User: The target is the ferrous iron transporter FeoA-like domain-containing protein from Bacillota.

Target sequence: MKTLKEAKVKETVIVTAVHGSGAIKRRVMDMGITKGVQIYVRKVAPLGDPIEITVRNYELSIRKADAEIIQVETA

Starting antibody Fv, numbered sequentially along its heavy (H:) and light (L:) chains: VH: QVHLVQSGAEVKKPGASVKVSCKASGYTFTYSLMHWVRQAPGQRLEWMGWINLYEDVTRYSQKFQDRVTITRDTSASTAYMELSSLRSEDTAVYYCALEILIDDHEHIDIWGQGTMVTVSS VL: DIVMTQSPDSLAVSLGERATINCKSSQNLLHKYLGDDYLAWYQQKPGQPPKLLFYWASTRASGVPDRFSGSGSGTDFTLTISSLQAEDVAVYYCHQDLTLRPTFGGGTKVEIK

Structure prediction before any mutation:
Amino acid sequence: MKTLKEAKVKETVIVTAVHGSGAIKRRVMDMGITKGVQIYVRKVAPLGDPIEITVRNYELSIRKADAEIIQVETA
Amino acid sequence: QVHLVQSGAEVKKPGASVKVSCKASGYTFTYSLMHWVRQAPGQRLEWMGWINLYEDVTRYSQKFQDRVTITRDTSASTAYMELSSLRSEDTAVYYCALEILIDDHEHIDIWGQGTMVTVSS
Amino acid sequence: DIVMTQSPDSLAVSLGERATINCKSSQNLLHKYLGDDYLAWYQQKPGQPPKLLFYWASTRASGVPDRFSGSGSGTDFTLTISSLQAEDVAVYYCHQDLTLRPTFGGGTKVEIK
Repeated sequence: MKTLKEAKVKETVIVTAVHGSGAIKRRVMDMGITKGVQIYVRKVAPLGDPIEITVRNYELSIRKADAEIIQVETA
Repeated sequence: QVHLVQSGAEVKKPGASVKVSCKASGYTFTYSLMHWVRQAPGQRLEWMGWINLYEDVTRYSQKFQDRVTITRDTSASTAYMELSSLRSEDTAVYYCALEILIDDHEHIDIWGQGTMVTVSS
Repeated sequence: DIVMTQSPDSLAVSLGERATINCKSSQNLLHKYLGDDYLAWYQQKPGQPPKLLFYWASTRASGVPDRFSGSGSGTDFTLTISSLQAEDVAVYYCHQDLTLRPTFGGGTKVEIK
């Protein structure tokens, strides 16, 4: 099982599930990250946190802890 | 209340294409996947693919990926499934079905009435 | 793809008696982090679209009578009708939604003996 945390720079993935409890899951979903959404990993900061992604046409920074709850597969 | 209304029955010849529509009413600004599922007479339900209604991301069954195209028209609240190179074994009822992605309830819950497509010489 | 295998293919049960439908998946459907099995049950009556009965193996959908129950985890799942009614004559399908390519079981036709 692969999460967004394990996605590589310049990889395009599709969300298969969003894990976690209510507040964390709600935060991820409020960013537009739900099942069936395409994510492009633009870059990762030197310590692996945060991860810079493109969701649809928006650029977002996402924390490693949030990326761990986003299950993905290669597009 | 969300309702899915599909286009009417179709009769096609082998080699033709069919495009079935699915109009959602009572549906606004929700993250969702529109699935297409078919059922040949007396046979099992068979998943064909889905489209993300919030953006144009699709996934297709390996069986159908060379012949199926699923699209949406957001302004008309309508999804479409087009199946090309029809064969007699494509005779089936075609359903659209909505998976609303709210909270932890990520499952197919709302089904259209079905569209009968008959492929005959 | 995850293969879903139902048994039996058909089942004849007297009114008021118990009907038991089994479903097996080729892969574990239990999500380790969420603790939910990504397994649903659908009922399809003649001439009608499918109707959701259960999701996450045992969570009842709205409006589903108490005589229906869903159980099991991992790879083995069961739908039980404790006291069969005439309106329960239908084909029942299990369905996995663990992956982006969901799949249905072959169905179990339930009839009155």

Advisor: Every structure and binding outcome here comes from computation rather than measurement.

User: How would predicted binding shift with H:N52L, in CDR-H2?

Advisor: The starting design has no reliable pose, so H:N52 has no contacts to name. Binding would likely weaken, and the parent stays. The variant also lacks a dependable pose, leaving the reason unclear.

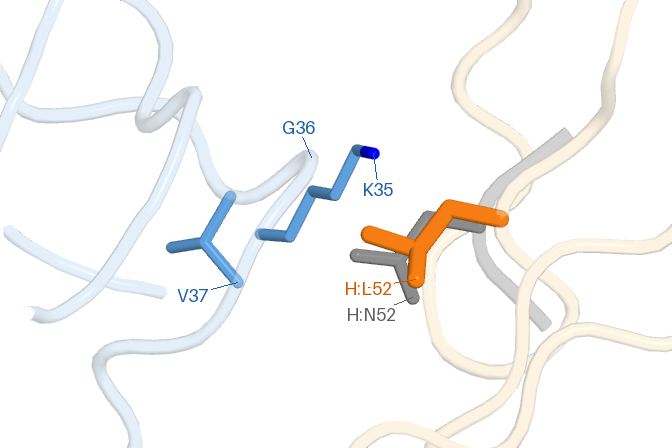
H:N52L beside target K35, G36 and V37, with the old side chain gray, the new orange and the target blue. Here and below, any dashes link polar atoms that lie close in one sampled model; only those that persist from model to model count as bonds in the text.

User: Give me a call on H:E106F in CDR-H3, with L:H31N and L:Y33I in CDR-L1, again without contacts to go on.

Advisor: Keep; predicted binding improves, making this the parent. A pose emerges: H:F106 rests on target T34, L:I33 on H19, and L:N31 on M1, with a hydrogen bond to Q71. These contacts may anchor both loops, though no mutation earns individual credit.

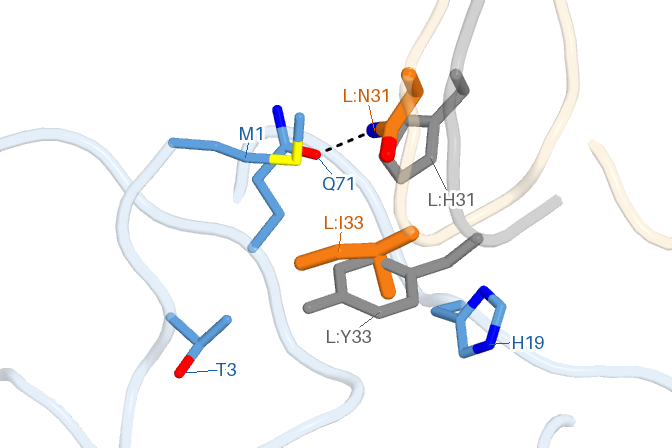
L:H31N and L:Y33I near target M1, H19 and Q71.

User: Would H:Y54W, H:E55Q and H:H105Y mature predicted affinity? H:Y54 lies against target R56, H:E55 hydrogen-bonds to Q38's backbone, and H:H105 grazes K25.

Advisor: No, modelled affinity stays about flat, so the parent stands. H:W54 adds a backbone hydrogen bond with R56, H:Q55 keeps its bond and adds packing, and H:Y105 remains peripheral. Possibly offsetting this, H:R72 nears the like-charged R56 and H:E99 loses its packing on target K35.

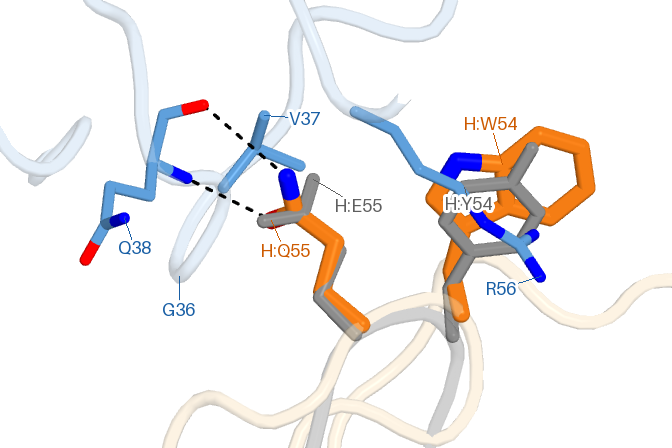
H:E55Q and H:Y54W near target V37, Q38 and R56.

User: Do H:L33Y, H:Y54L and L:N31L improve or spoil modelled binding? H:L33, in CDR-H1, leans on target K35, H:Y54 on R56, and L:N31 contacts M1 and Q71.

Advisor: They are predicted to spoil it badly and are dropped. No reliable pose remains. Leucine cannot make asparagine's hydrogen bond to Q71, and tyrosine may crowd K35.

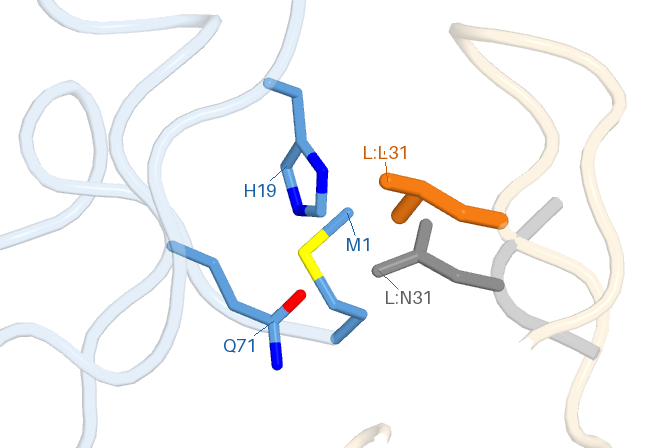
L:N31L near target M1, H19 and Q71.

User: Does a variant with H:L33N, H:Y54W and H:E99M lose predicted affinity? H:L33 and H:Y54 touch target K35 and R56, while H:E99 salt-bridges K35.

Advisor: Yes, much predicted affinity is lost, so the parent stays. The pose becomes uncertain. H:W54 was tolerated earlier, so suspicion falls on removing both nonpolar packing and a negative charge around K35.

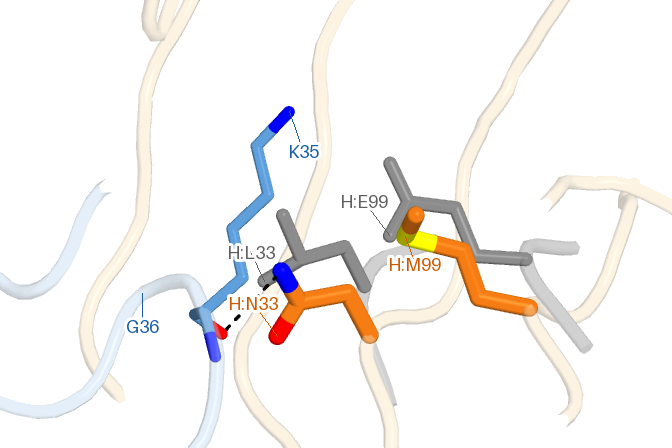
H:L33N and H:E99M near target K35 and G36.

User: How would modelled binding shift with H:Y54W, L:L34F and L:L100F? H:Y54 meets target R56, L:L34 meets H19, and L:L100, in CDR-L3, covers I14, T16 and E73.

Advisor: It would likely weaken, so none is kept. The larger residues retain those partners, and L:F34 also reaches I69 and Q71. However, packing of L:I33 on H19 and H:E99 on K35 disappears, suggesting that the bulk displaces neighbors.

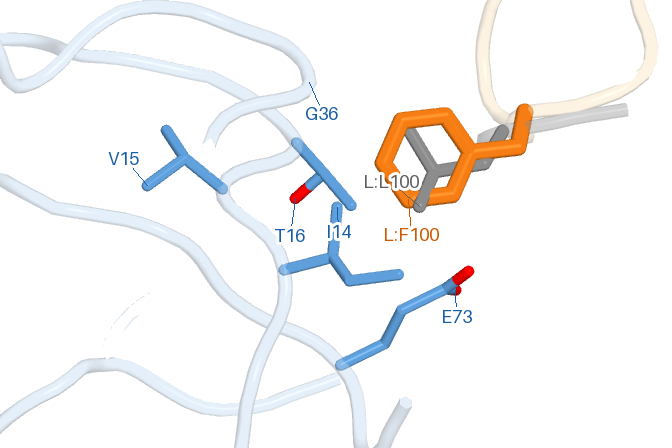
L:L100F near target I14, T16 and E73.

User: Keep or cut H:Y31R, H:H105Q and L:L100F? H:Y31 rests on target R56, H:H105 brushes K25, and L:L100 covers I14, T16 and E73.

Advisor: Cut; predicted binding worsens sharply. No trustworthy pose survives. Since L:F100 allowed one before, arginine facing the positive R56 is a plausible culprit.

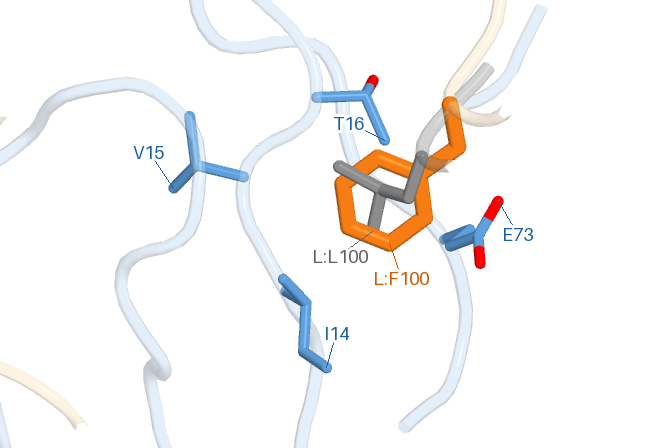
L:L100F beside target I14, V15, T16 and E73.

User: Would L:D97R mature predicted affinity? This CDR-L3 aspartate salt-bridges target K35.

Advisor: No, it severely erodes modelled affinity and is discarded. This mutation alone leaves the pose unresolved, probably because attraction to K35 turns into repulsion.

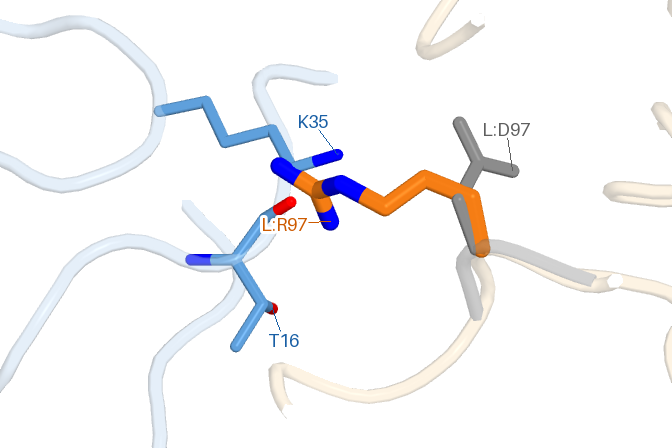
L:D97R laid onto the parent's pose, near target T16 and K35.

User: Do H:Y31I, H:L33Y and L:T99F help or harm modelled binding? The old residues contact target R56, K35 and, faintly, E73, respectively.

Advisor: They are predicted to harm it greatly, so the parent holds. There is no credible pose. H:L33Y again accompanies a collapse, but is never tested alone.

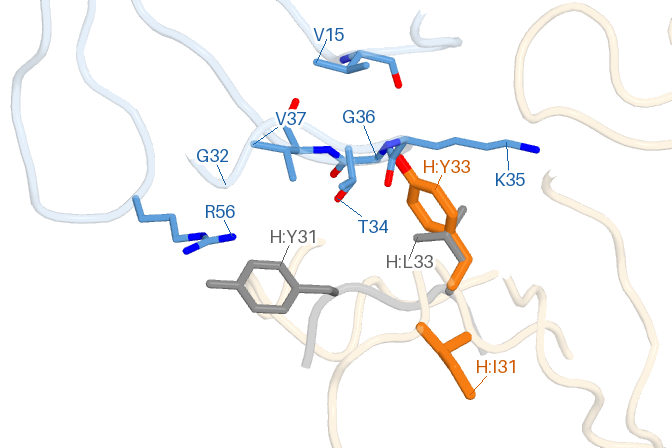
H:Y31I and H:L33Y laid onto the parent's pose, near target K35 and R56.

User: Is predicted affinity lost with H:Y31W, H:L33E and H:R59Y? H:Y31 touches target R56, H:L33 touches K35, and H:R59 skims I14 and E73 through A75.

Advisor: Yes, modelled affinity falls steeply, and they are dropped. The pose is lost despite offering K35 another acid. Perhaps that spot needs leucine's shape and nonpolar surface, though the other mutations could be responsible.

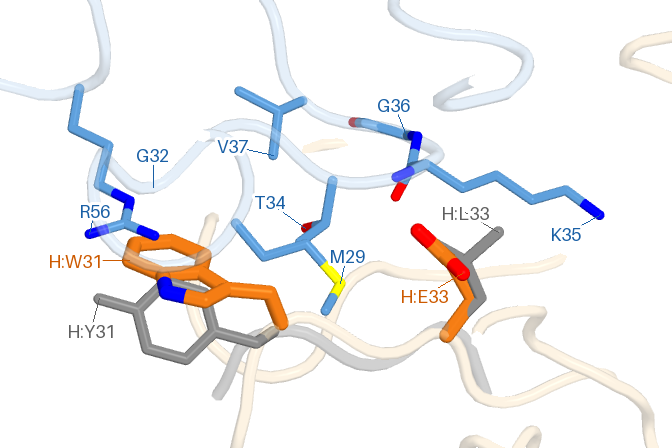
H:Y31W and H:L33E laid onto the parent's pose, near target K35 and R56.

User: How would predicted binding shift with H:Y54Q alone, replacing the ring against target R56?

Advisor: It would probably not shift, so tyrosine stays. Glutamine hydrogen-bonds to R56, and L:L100 gains a backbone hydrogen bond with E73. The ring appears replaceable by a polar contact.

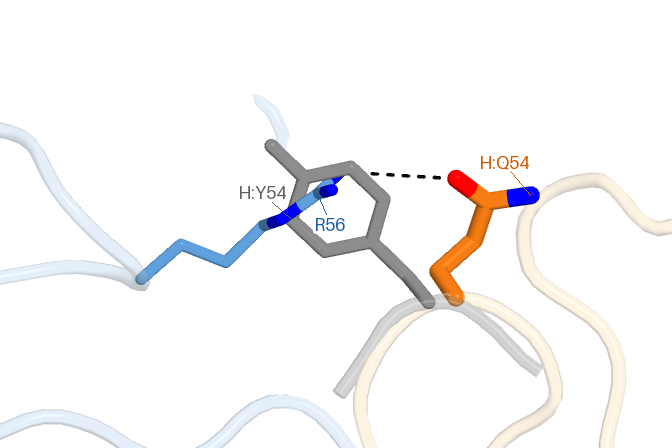
H:Y54Q beside target R56.

User: What is your call on H:E99D? This CDR-H3 glutamate packs against and salt-bridges target K35.

Advisor: Keep; predicted binding improves, giving a new parent. Aspartate preserves the salt bridge, H:F106 now contacts K35, and L:L100 makes the backbone bond with E73. The shorter acid may let its neighbors settle closer.

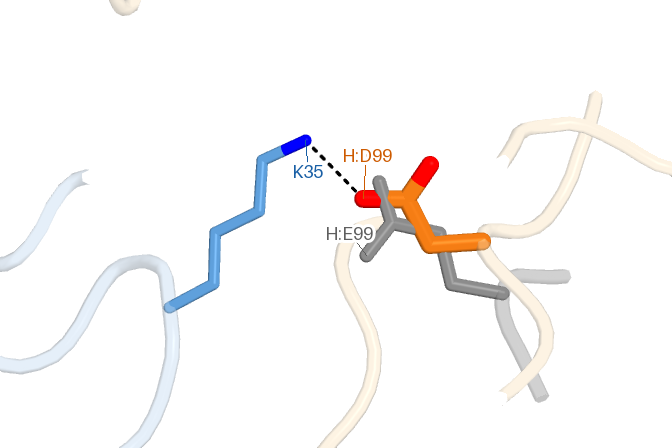
H:E99D beside target K35.

User: Would H:W50Y, H:V57L and L:Y38S mature predicted affinity? H:W50 covers target G36, H:V57 touches I14 and Q38, and L:Y38 touches A17.

Advisor: No, they greatly erode modelled affinity and are rejected. H:Y50 leaves G36 and only grazes I14, H:L57 keeps just Q38, and L:S38 has no lasting contact. Glycine leaves the backbone exposed, which tryptophan's broad ring probably covers well.

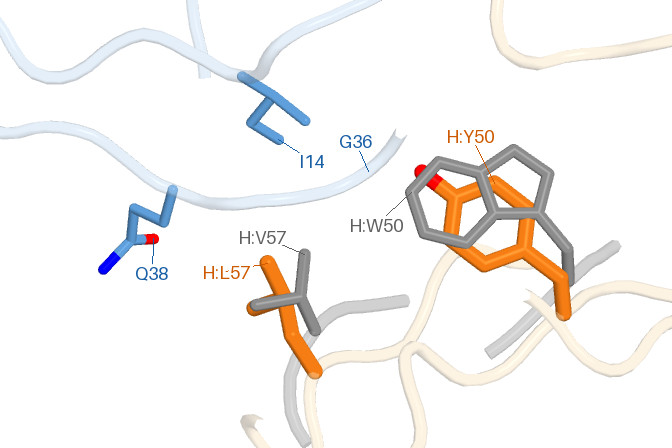
H:V57L and H:W50Y near target I14, G36 and Q38.

User: Do H:N52L, H:Y54G and H:E55D improve or spoil modelled binding? H:N52 and H:E55 hydrogen-bond to the backbone of target G36 and Q38, respectively, while H:Y54 now only brushes R56.

Advisor: They are expected to spoil it, so the parent remains. H:L52 rests on V37, H:G54 loses contact, and H:D55 salt-bridges R56. That apparently cannot repay the lost hydrogen bonds to the target's strand.

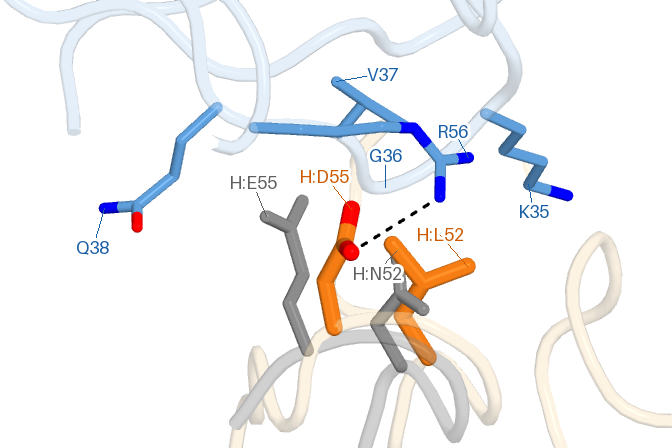
H:E55D and H:N52L near target G36, Q38 and R56.

User: Does predicted affinity fall with H:F106K, L:N31H and L:I33Y? H:F106 touches target T34 and K35, L:N31 hydrogen-bonds to H19 and Q71, and L:I33 lies on M1 and H19.

Advisor: Yes, modelled affinity drops heavily, and none is kept. L:H31 preserves those bonds, but L:Y33 loses H19, and H:K106 contacts only T34. Hydrogen bonds from H:R59 to T74 and L:L100 to E73 also vanish. Lysine may be unwelcome beside K35, though the light-chain reversions could contribute.

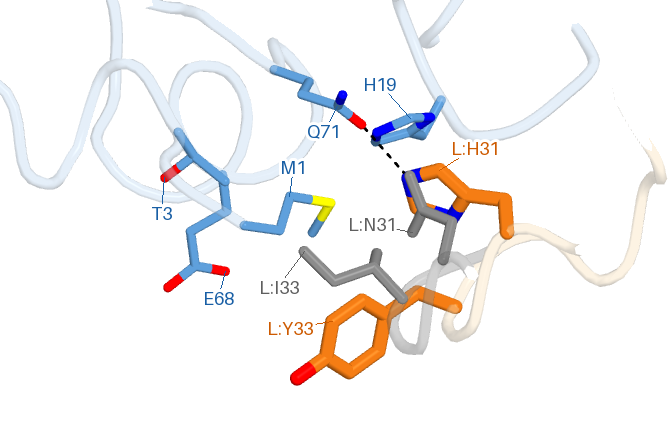
L:N31H and L:I33Y near target M1, H19 and Q71.

User: How would modelled binding shift with H:V57T, L:K32S and L:L34D? H:V57 contacts target I14 and Q38, L:K32 grazes M1, and L:L34 rests on H19.

Advisor: It would probably strengthen greatly, and this becomes the parent. L:D34 hydrogen-bonds to H19, which L:N31 no longer does. H:T57 keeps I14, and L:S32 stays peripheral. L:I33 gains packing on Q71, and L:L98 on M1. Aspartate may suit the polar histidine better than leucine does, but the three mutations share the credit.

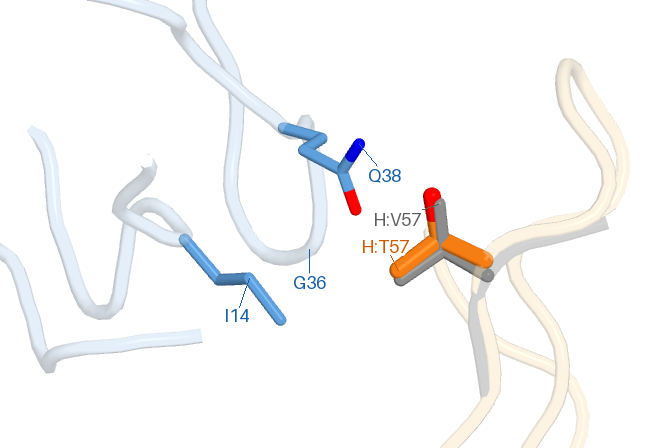
H:V57T near target I14, G36 and Q38.

User: Keep or cut H:E55D, L:D36K and L:T99R? H:E55 bonds to target Q38's backbone and salt-bridges R56, L:D36 has no stable contact, and L:T99 skims E73.

Advisor: Cut; predicted binding worsens. H:D55 holds Q38 but loses the salt bridge, the new basic residues add little contact, and H:R59 releases T74. The shorter acid may struggle to serve Q38 and R56 at once.

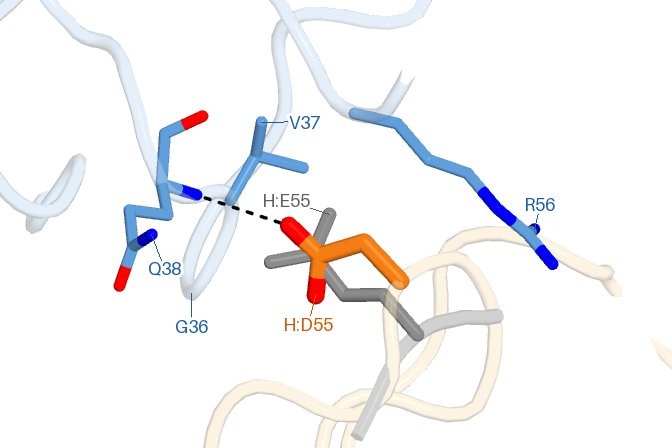
H:E55D near target V37, Q38 and R56.

User: Would H:E55D, H:I100V and L:T99R mature predicted affinity? H:E55 holds target Q38 and R56, H:I100 makes no steady contact, and L:T99 brushes E73.

Advisor: No, they sharply erode modelled affinity, so the parent stays. H:D55 only grazes Q38, L:R99 remains marginal, and contacts from H:T57 to I14, H:R59 to T74 and L:L100 to E73 disappear. H:V100 makes no steady contact either, so any effect is presumably indirect, through CDR-H3's shape.

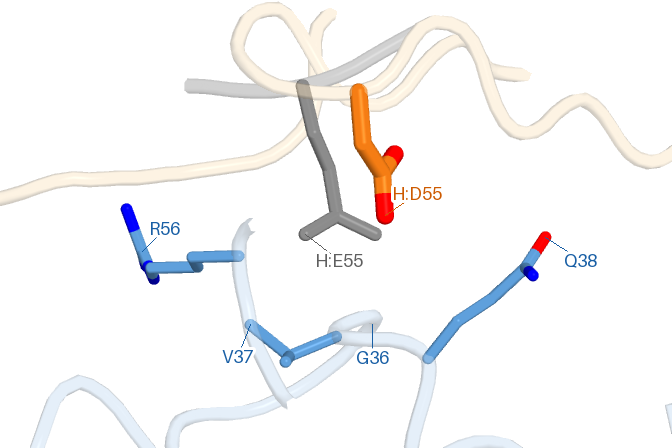
H:E55D beside target G36, Q38 and R56.

User: Which design is best overall, and what does this target want?

Advisor: The best carries H:V57T, H:E99D, H:E106F, L:H31N, L:K32S, L:Y33I and L:L34D. It has a confidently modelled interface and is predicted to bind far better than the start.

Final sequence: VH: QVHLVQSGAEVKKPGASVKVSCKASGYTFTYSLMHWVRQAPGQRLEWMGWINLYEDTTRYSQKFQDRVTITRDTSASTAYMELSSLRSEDTAVYYCALDILIDDHFHIDIWGQGTMVTVSS VL: DIVMTQSPDSLAVSLGERATINCKSSQNLLNSIDGDDYLAWYQQKPGQPPKLLFYWASTRASGVPDRFSGSGSGTDFTLTISSLQAEDVAVYYCHQDLTLRPTFGGGTKVEIK

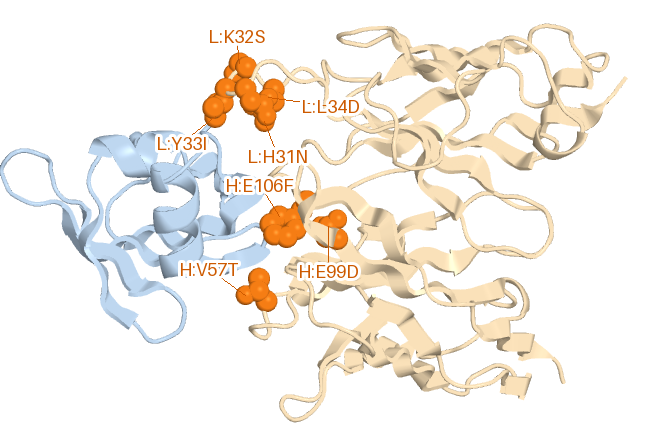
The final complex, with the target pale blue, the binder pale orange and mutated side chains as orange spheres.

The predictions favor surrounding target K35 with aspartates at H:99 and L:97 and nonpolar side chains at H:L33 and H:F106. Along target G36 to Q38, they favor H:W50's broad ring and the hydrogen bonds of H:N52 and H:E55, the latter long enough to pair with R56 as well.

Around target M1, H19 and Q71, they favor small polar L:N31 and L:D34, with L:I33 and L:L98 supplying packing. H:T57, H:R59 and L:L100 hold the strands bearing I14, E73 and T74, while H:D104 meets K25. H:54 accepts either tyrosine or glutamine.

The clearest thing to avoid is a positive charge at L:97, facing K35. On weaker evidence from combined mutations, the predictions also disfavor replacing H:L33, shortening H:E55, and putting larger rings at L:34 and L:100.